# Fitting a helical minibinder to a NifX family protein

How can a binder cover greasy side chains on exposed strands while accommodating the acids and bases around them? That is the problem posed by this putative Fe-Mo cluster-binding NifX family protein from Desulfallaceae, here paired with an 87-residue minibinder. All structures and binding effects are computed rather than measured.

Target sequence: MKIALPHEYGYINQHFGRSKEFIIVELDEGQIANKRIVSAEQLQHNHEGLAGLLKGEQVDTVIVGGIGARALEPLKANGMQVVTGVSGKIDEVVIKFARGQLPTGSEACCSHHHGEHGHGCSH

Starting binder: SSYVSEREYRENLELLEELVQVLKRNGEREARRQGISPEEAESLIRRIYRIAYNNLQRPDAKEILRRLQRAARRGASLEEILRIARQ

In silico complex, binder last:
Amino acid sequence: MKIALPHEYGYINQHFGRSKEFIIVELDEGQIANKRIVSAEQLQHNHEGLAGLLKGEQVDTVIVGGIGARALEPLKANGMQVVTGVSGKIDEVVIKFARGQLPTGSEACCSHHHGEHGHGCSH
Amino acid sequence: SSYVSEREYRENLELLEELVQVLKRNGEREARRQGISPEEAESLIRRIYRIAYNNLQRPDAKEILRRLQRAARRGASLEEILRIARQ
């Protein structure tokens, strides 16, 4: 199983579409088998390009802080699961996910292109 | 696939985090003094970080990180530090 997180110096980058790199983590029977950073330079705001990169890495789940509906759609269309509202140190988040301890209250971001109201996408 | 213990990996990651802070300070200084752009400095720092991160589980990772840190603390250019990271 492979997960990807947008990365900035050991932390989850809170802006999926602006991330210049991702950490790809391979999990084998709930254990971390590999971690590496892959470049996403020149793909910022290219939502289909970002989804294509992660699909090419055979990513099953993407763990993000914030993500817009336009970025979320290509990920789901390529068969990836998306967990939203996550922040903090990459290694801590990955361990929680591998142990099934990461909150799963992720819903599709409801920032629907018309000025978003309040708290609708923060889970 | 891991070559170092989990404890050694965490120590190596802490060294990398310390190195990044030094690299950021050096990058600001280099951009001001030598005419490279802040964007170029950030790109070099990111490349150094990525190489070092991808090598954190190697048996020689700590030695390499200490070499990078010494070079950075002596004011080596970001390009020289990148060259060391690629070894």

Each variant is compared with the parent sequence, the best design so far. Residues belong to the binder unless labelled as the target's.

## K24E and Y53R

K24, in helix 1, rests on target Y9, and Y53, in helix 2, covers target I23 and I37. Would these mutations improve the binder?

Prediction: Probably not; it looks far worse. No reliable pose emerges. Arginine may be a poor cover for isoleucines, though the charge reversal at 24 could also matter.

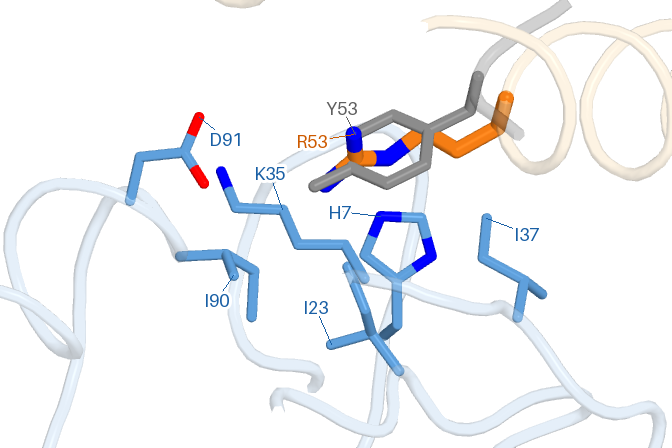
Y53R near target I23 and I37, with the old side chain gray, the new one orange and target residues blue. In every panel, a dashed line is a polar contact in that particular model; some don't hold up in repeat predictions, and the text doesn't count them.

## E17K, V20A, I45V and N54M

E17 pairs with target K89, while V20 and I45 touch target Y9. N54 lies against target R36 and hydrogen-bonds to the backbone of target I37. How does this variant compare with the parent sequence?

Prediction: It probably underperforms badly. Its placement is uncertain. Methionine's side chain cannot replace that hydrogen bond, one possible cause among several.

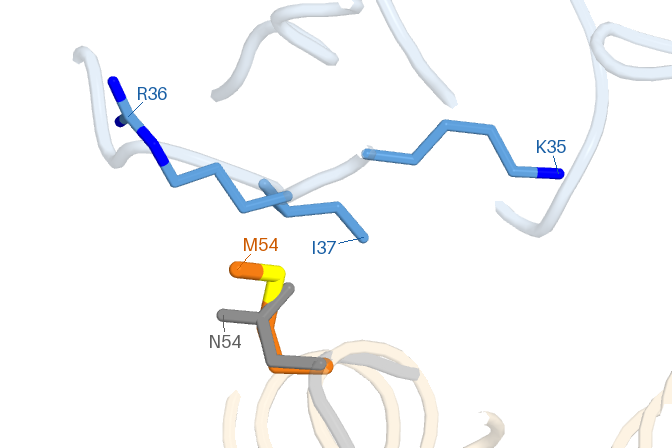
N54M, overlaid on the earlier pose, near target R36 and I37.

## V20Y and R50Y

V20 touches target Y9, and R50 lies on target I37. Do tyrosines here reduce binding?

Prediction: Yes, sharply. The complex cannot be modelled with confidence, perhaps because the rings crowd the interface.

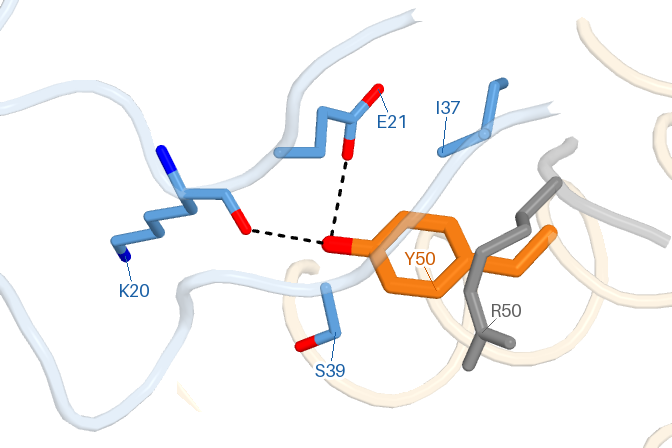
R50Y near target E21, I37 and S39.

## I45F and Y53V

I45 meets target Y9, and Y53 spans target I23 and I37. Is binding gained or reduced?

Prediction: Greatly reduced. No clear binding mode appears. Valine may be too short to span the isoleucines, or phenylalanine too bulky at 45.

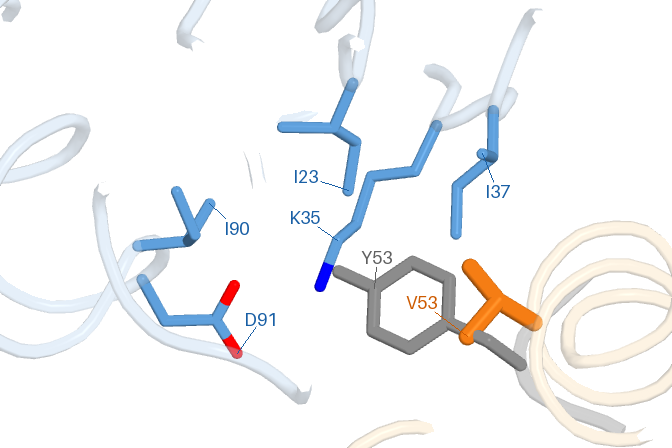
Y53V near target I23 and I37.

## S43R and R46D

In helix 2, S43 grazes target E41. R46 lies against target E21 and the like-charged target K20. Would these mutations help?

Prediction: Probably not; the variant looks much worse. Docking becomes uncertain. Aspartate might suit target K20, but it gives up arginine's reach and may repel target E21.

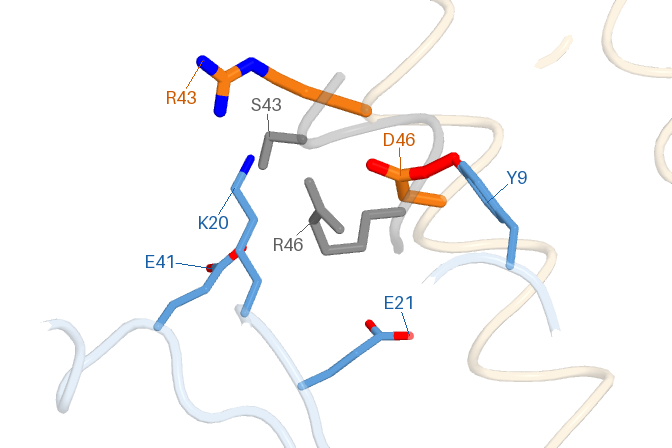
R46D and S43R near target K20, E21 and E41.

## Y9W, E17S, I45V and K62G

The binder's Y9, in helix 1, packs against and hydrogen-bonds to target K35. E17 pairs with target K89, I45 touches target Y9, and K62, in helix 3, makes no lasting contact. How does this variant compare?

Prediction: It probably outperforms the parent sequence by a wide margin, and so replaces it. W9 lies against target K35 and D91, V45 still meets target Y9, and S17 and G62 stay clear. The broader ring may outweigh the lost polar contacts, but no mutation is isolated.

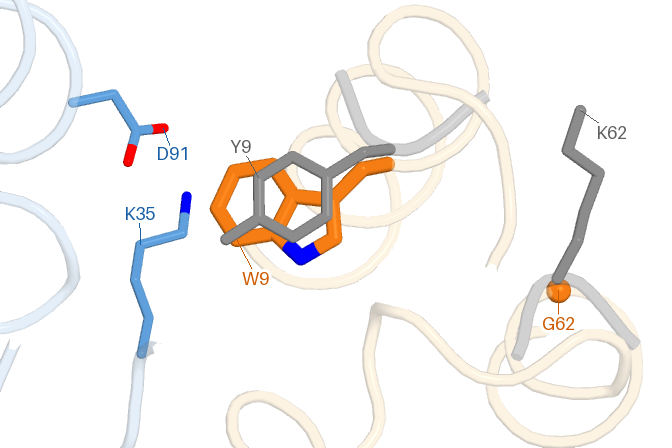
Y9W and K62G, with target K35 and D91.

## W9Y and R47E

W9 rests on target K35 and D91, while R47, in helix 2, has no steady partner. Do these mutations reduce binding?

Prediction: Yes, strongly. Tyrosine recovers its hydrogen bond to target K35 but loses the packing, and R50 gains a salt bridge to target E21. This suggests that ring area matters at 9, although E47 could contribute without touching the target.

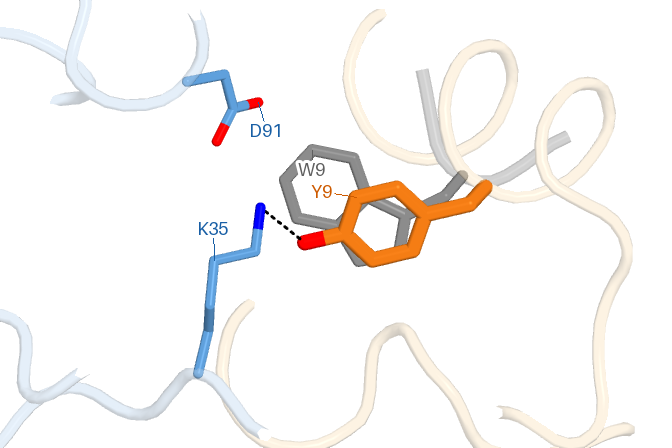
W9Y near target K35 and D91.

## R10F and Y49M

R10, in helix 1, brushes target I95. Y49, in helix 2, contacts target H7, Y9 and I37 and hydrogen-bonds to the backbone of target G10. Is binding gained or reduced?

Prediction: Much reduced. The binder finds no convincing position, plausibly because methionine lacks tyrosine's flat face and hydroxyl.

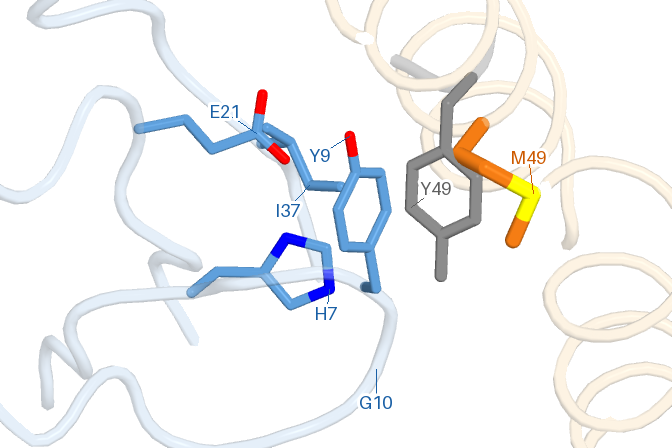
Y49M near target H7, Y9, G10 and I37.

## R10Q and E42D

R10 skims target I95, and E42, in helix 2, only just reaches target Y9 and K20. Would these mutations improve the binder?

Prediction: Probably, yes, and this becomes the parent sequence. Q10 grazes target D91, and D42 forms a salt bridge with target K20. S43 now hydrogen-bonds to target E41, while R46 stops packing on target E21, touches target Y9 and pairs with target E8. The shorter acid may help organize this polar network.

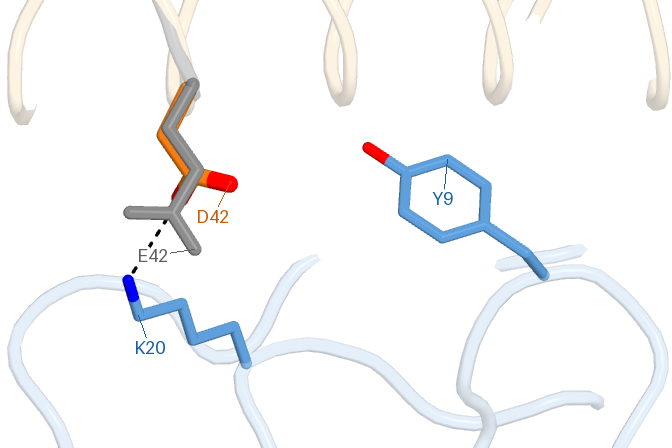
E42D near target Y9 and K20.

## Q57D and R86E

Neither Q57, in a loop, nor R86, in helix 4, steadily touches the target. How does this variant compare?

Prediction: It probably matches the parent sequence, which is kept. Both acids remain out of contact, likely explaining the tolerance.

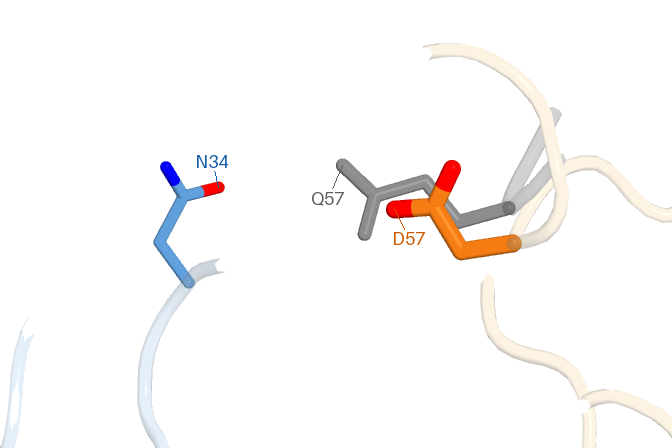
Q57D with target N34.

## K24V and Y53H

K24 lies on target Y9, and Y53 covers target I23, K35 and I37. Do these mutations reduce binding?

Prediction: Yes, substantially. V24 loses target Y9, and H53 loses target I23. R46 also leaves target Y9, and R50 leaves target S39. Both replacements may be too short.

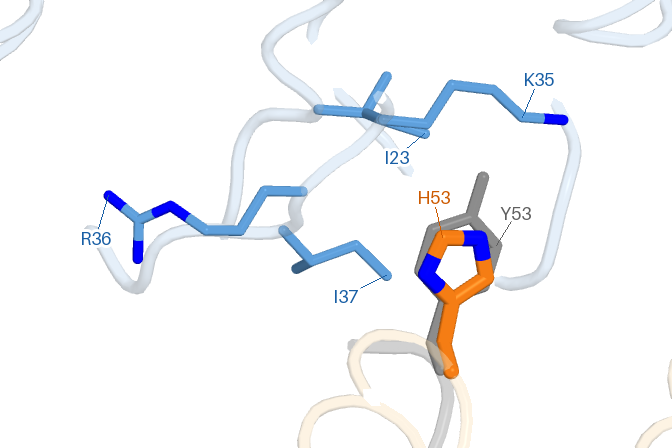
Y53H near target I23, K35 and I37.

## K24V, V45Q, Y53F and N54H

K24 and V45 contact target Y9, Y53 covers target I23, K35 and I37, and N54 meets target R36 and the I37 backbone. Is binding gained or reduced?

Prediction: Heavily reduced. V24 and F53 preserve their contacts, but Q45 hardly reaches target Y9, and H54 keeps only the backbone hydrogen bond. Elsewhere, S43 loses target E41 and R50 trades target S39 for E21, while Y49 bonds to the target G10 backbone. Poorer packing at 45 and 54 may be responsible.

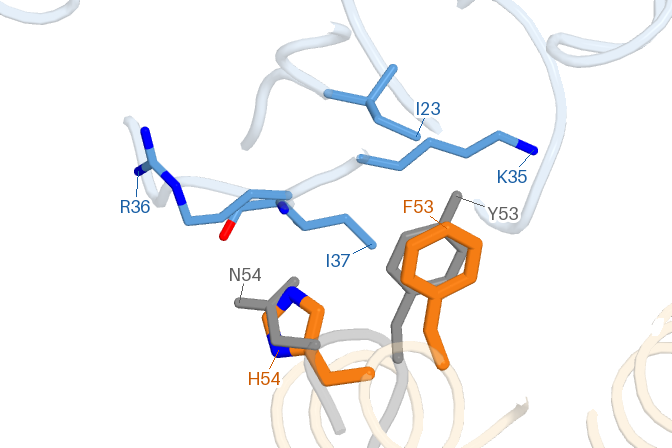
Y53F and N54H near target I23, K35, R36 and I37.

## V20Y, V45K, R46M and R50Q

V20 and V45 touch target Y9. R46 pairs with target E8 and lies against target Y9 and K20, while R50 runs along target I37, V38 and S39. Would these mutations help?

Prediction: Probably not; the variant looks far worse. No dependable pose is found. Crowding around target Y9 and the lost salt bridge are both plausible causes.

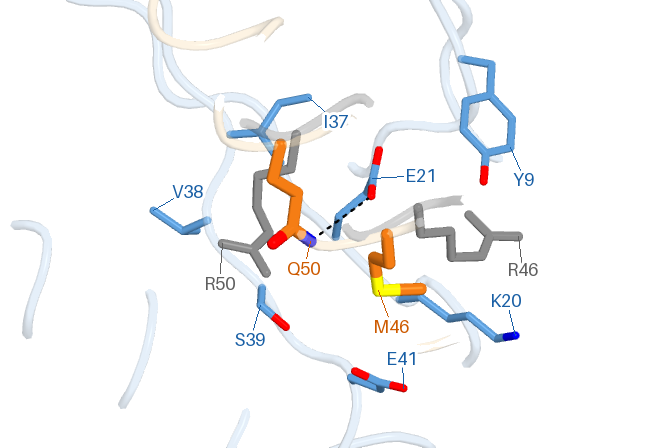
R46M and R50Q near target Y9, K20, I37, V38 and S39.

## Y49H and R50H

Y49 contacts target H7, Y9 and I37, and R50 follows target I37 through S39. How does this variant compare?

Prediction: It probably falls far short of the parent sequence. H49 retains only target Y9. H50 loses target V38 but hydrogen-bonds to target E21, which also replaces target E8 as R46's partner. These polar contacts apparently cannot repay the lost coverage.

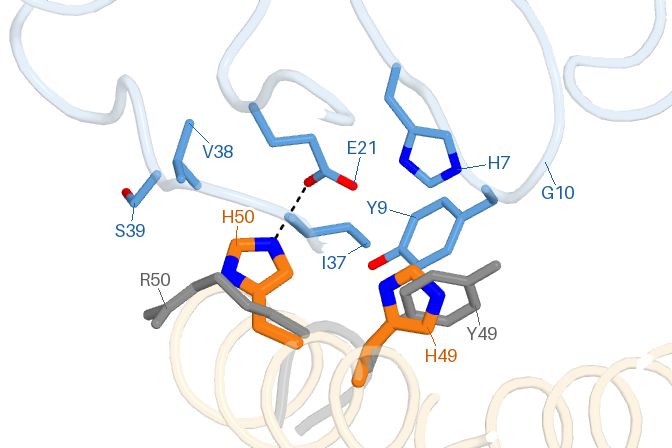
Y49H and R50H near target H7, Y9, E21 and I37.

## L15M and V20A

In helix 1, L15 has no steady target contact, and V20 touches target Y9. Do these mutations reduce binding?

Prediction: No, they increase it, giving a new parent sequence. A20 still meets target Y9, and M15 stays off the interface. R46 adds a salt bridge to target E21, while R50 releases target S39. Alanine may allow a closer fit, though M15 could matter and V20A also appeared in an earlier, much poorer combination.

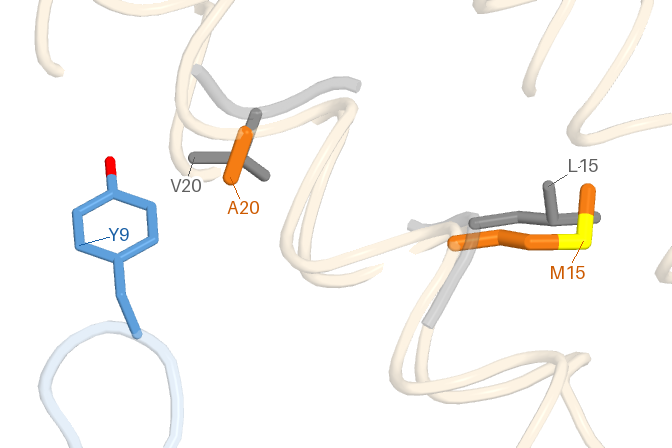
V20A and L15M, with target Y9.

## D42E and Y53K

D42 pairs with target K20, and Y53 covers target I23, K35, R36 and I37. Is binding gained or reduced?

Prediction: Severely reduced. The pose becomes unreliable. Lysine brings positive charge toward target K35 and R36, and the longer acid may disturb the network around target K20.

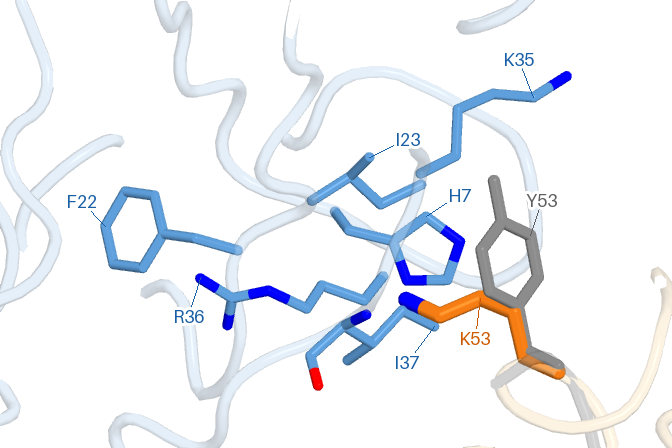
Y53K, overlaid on the earlier pose, near target I23, K35, R36 and I37.

## E6L and K24R

E6, in helix 1, brushes target K35, and K24 rests on target Y9. Would these mutations improve the binder?

Prediction: Probably not; it looks much worse. L6 makes no lasting contact, R24 still meets target Y9, and W9 regains packing on target D91. These contacts do not explain the drop.

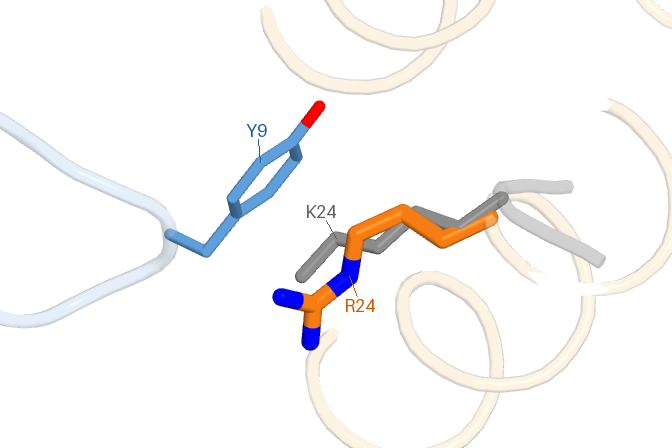
K24R beside target Y9.

## What this target wants

The best design carries Y9W, R10Q, L15M, E17S, V20A, E42D, I45V and K62G. It is predicted to bind far better than the starting binder, with a confidently modelled interface.

Final binder: SSYVSEREWQENLEMLSELAQVLKRNGEREARRQGISPEEADSLVRRIYRIAYNNLQRPDAGEILRRLQRAARRGASLEEILRIARQ

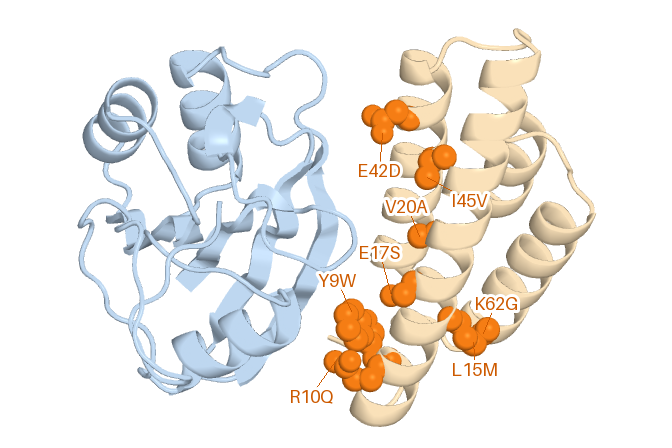
The final complex, with the target pale blue, the binder pale orange and mutated side chains as orange spheres.

Because mutations came in groups, preferences at single positions are inferences. The predictions favor broad aromatic coverage: W9 on target K35, Y49 across target H7, Y9 and I37, and Y53 over target I23 and K35 through I37. Around target Y9, they favor small nonpolar A20 and V45 alongside the long chain of K24.

Polar partners complete the modelled interface. D42 pairs with target K20, and R46 with target E8 and E21. Q10, S43 and N54 hydrogen-bond to target D91, E41 and the I37 backbone, respectively, while R50 lies along target I37 and V38.

The predictions argue against shrinking the aromatics, placing charge at 53, adding bulk at 20 or 45, or replacing the arginines at 46 and 50.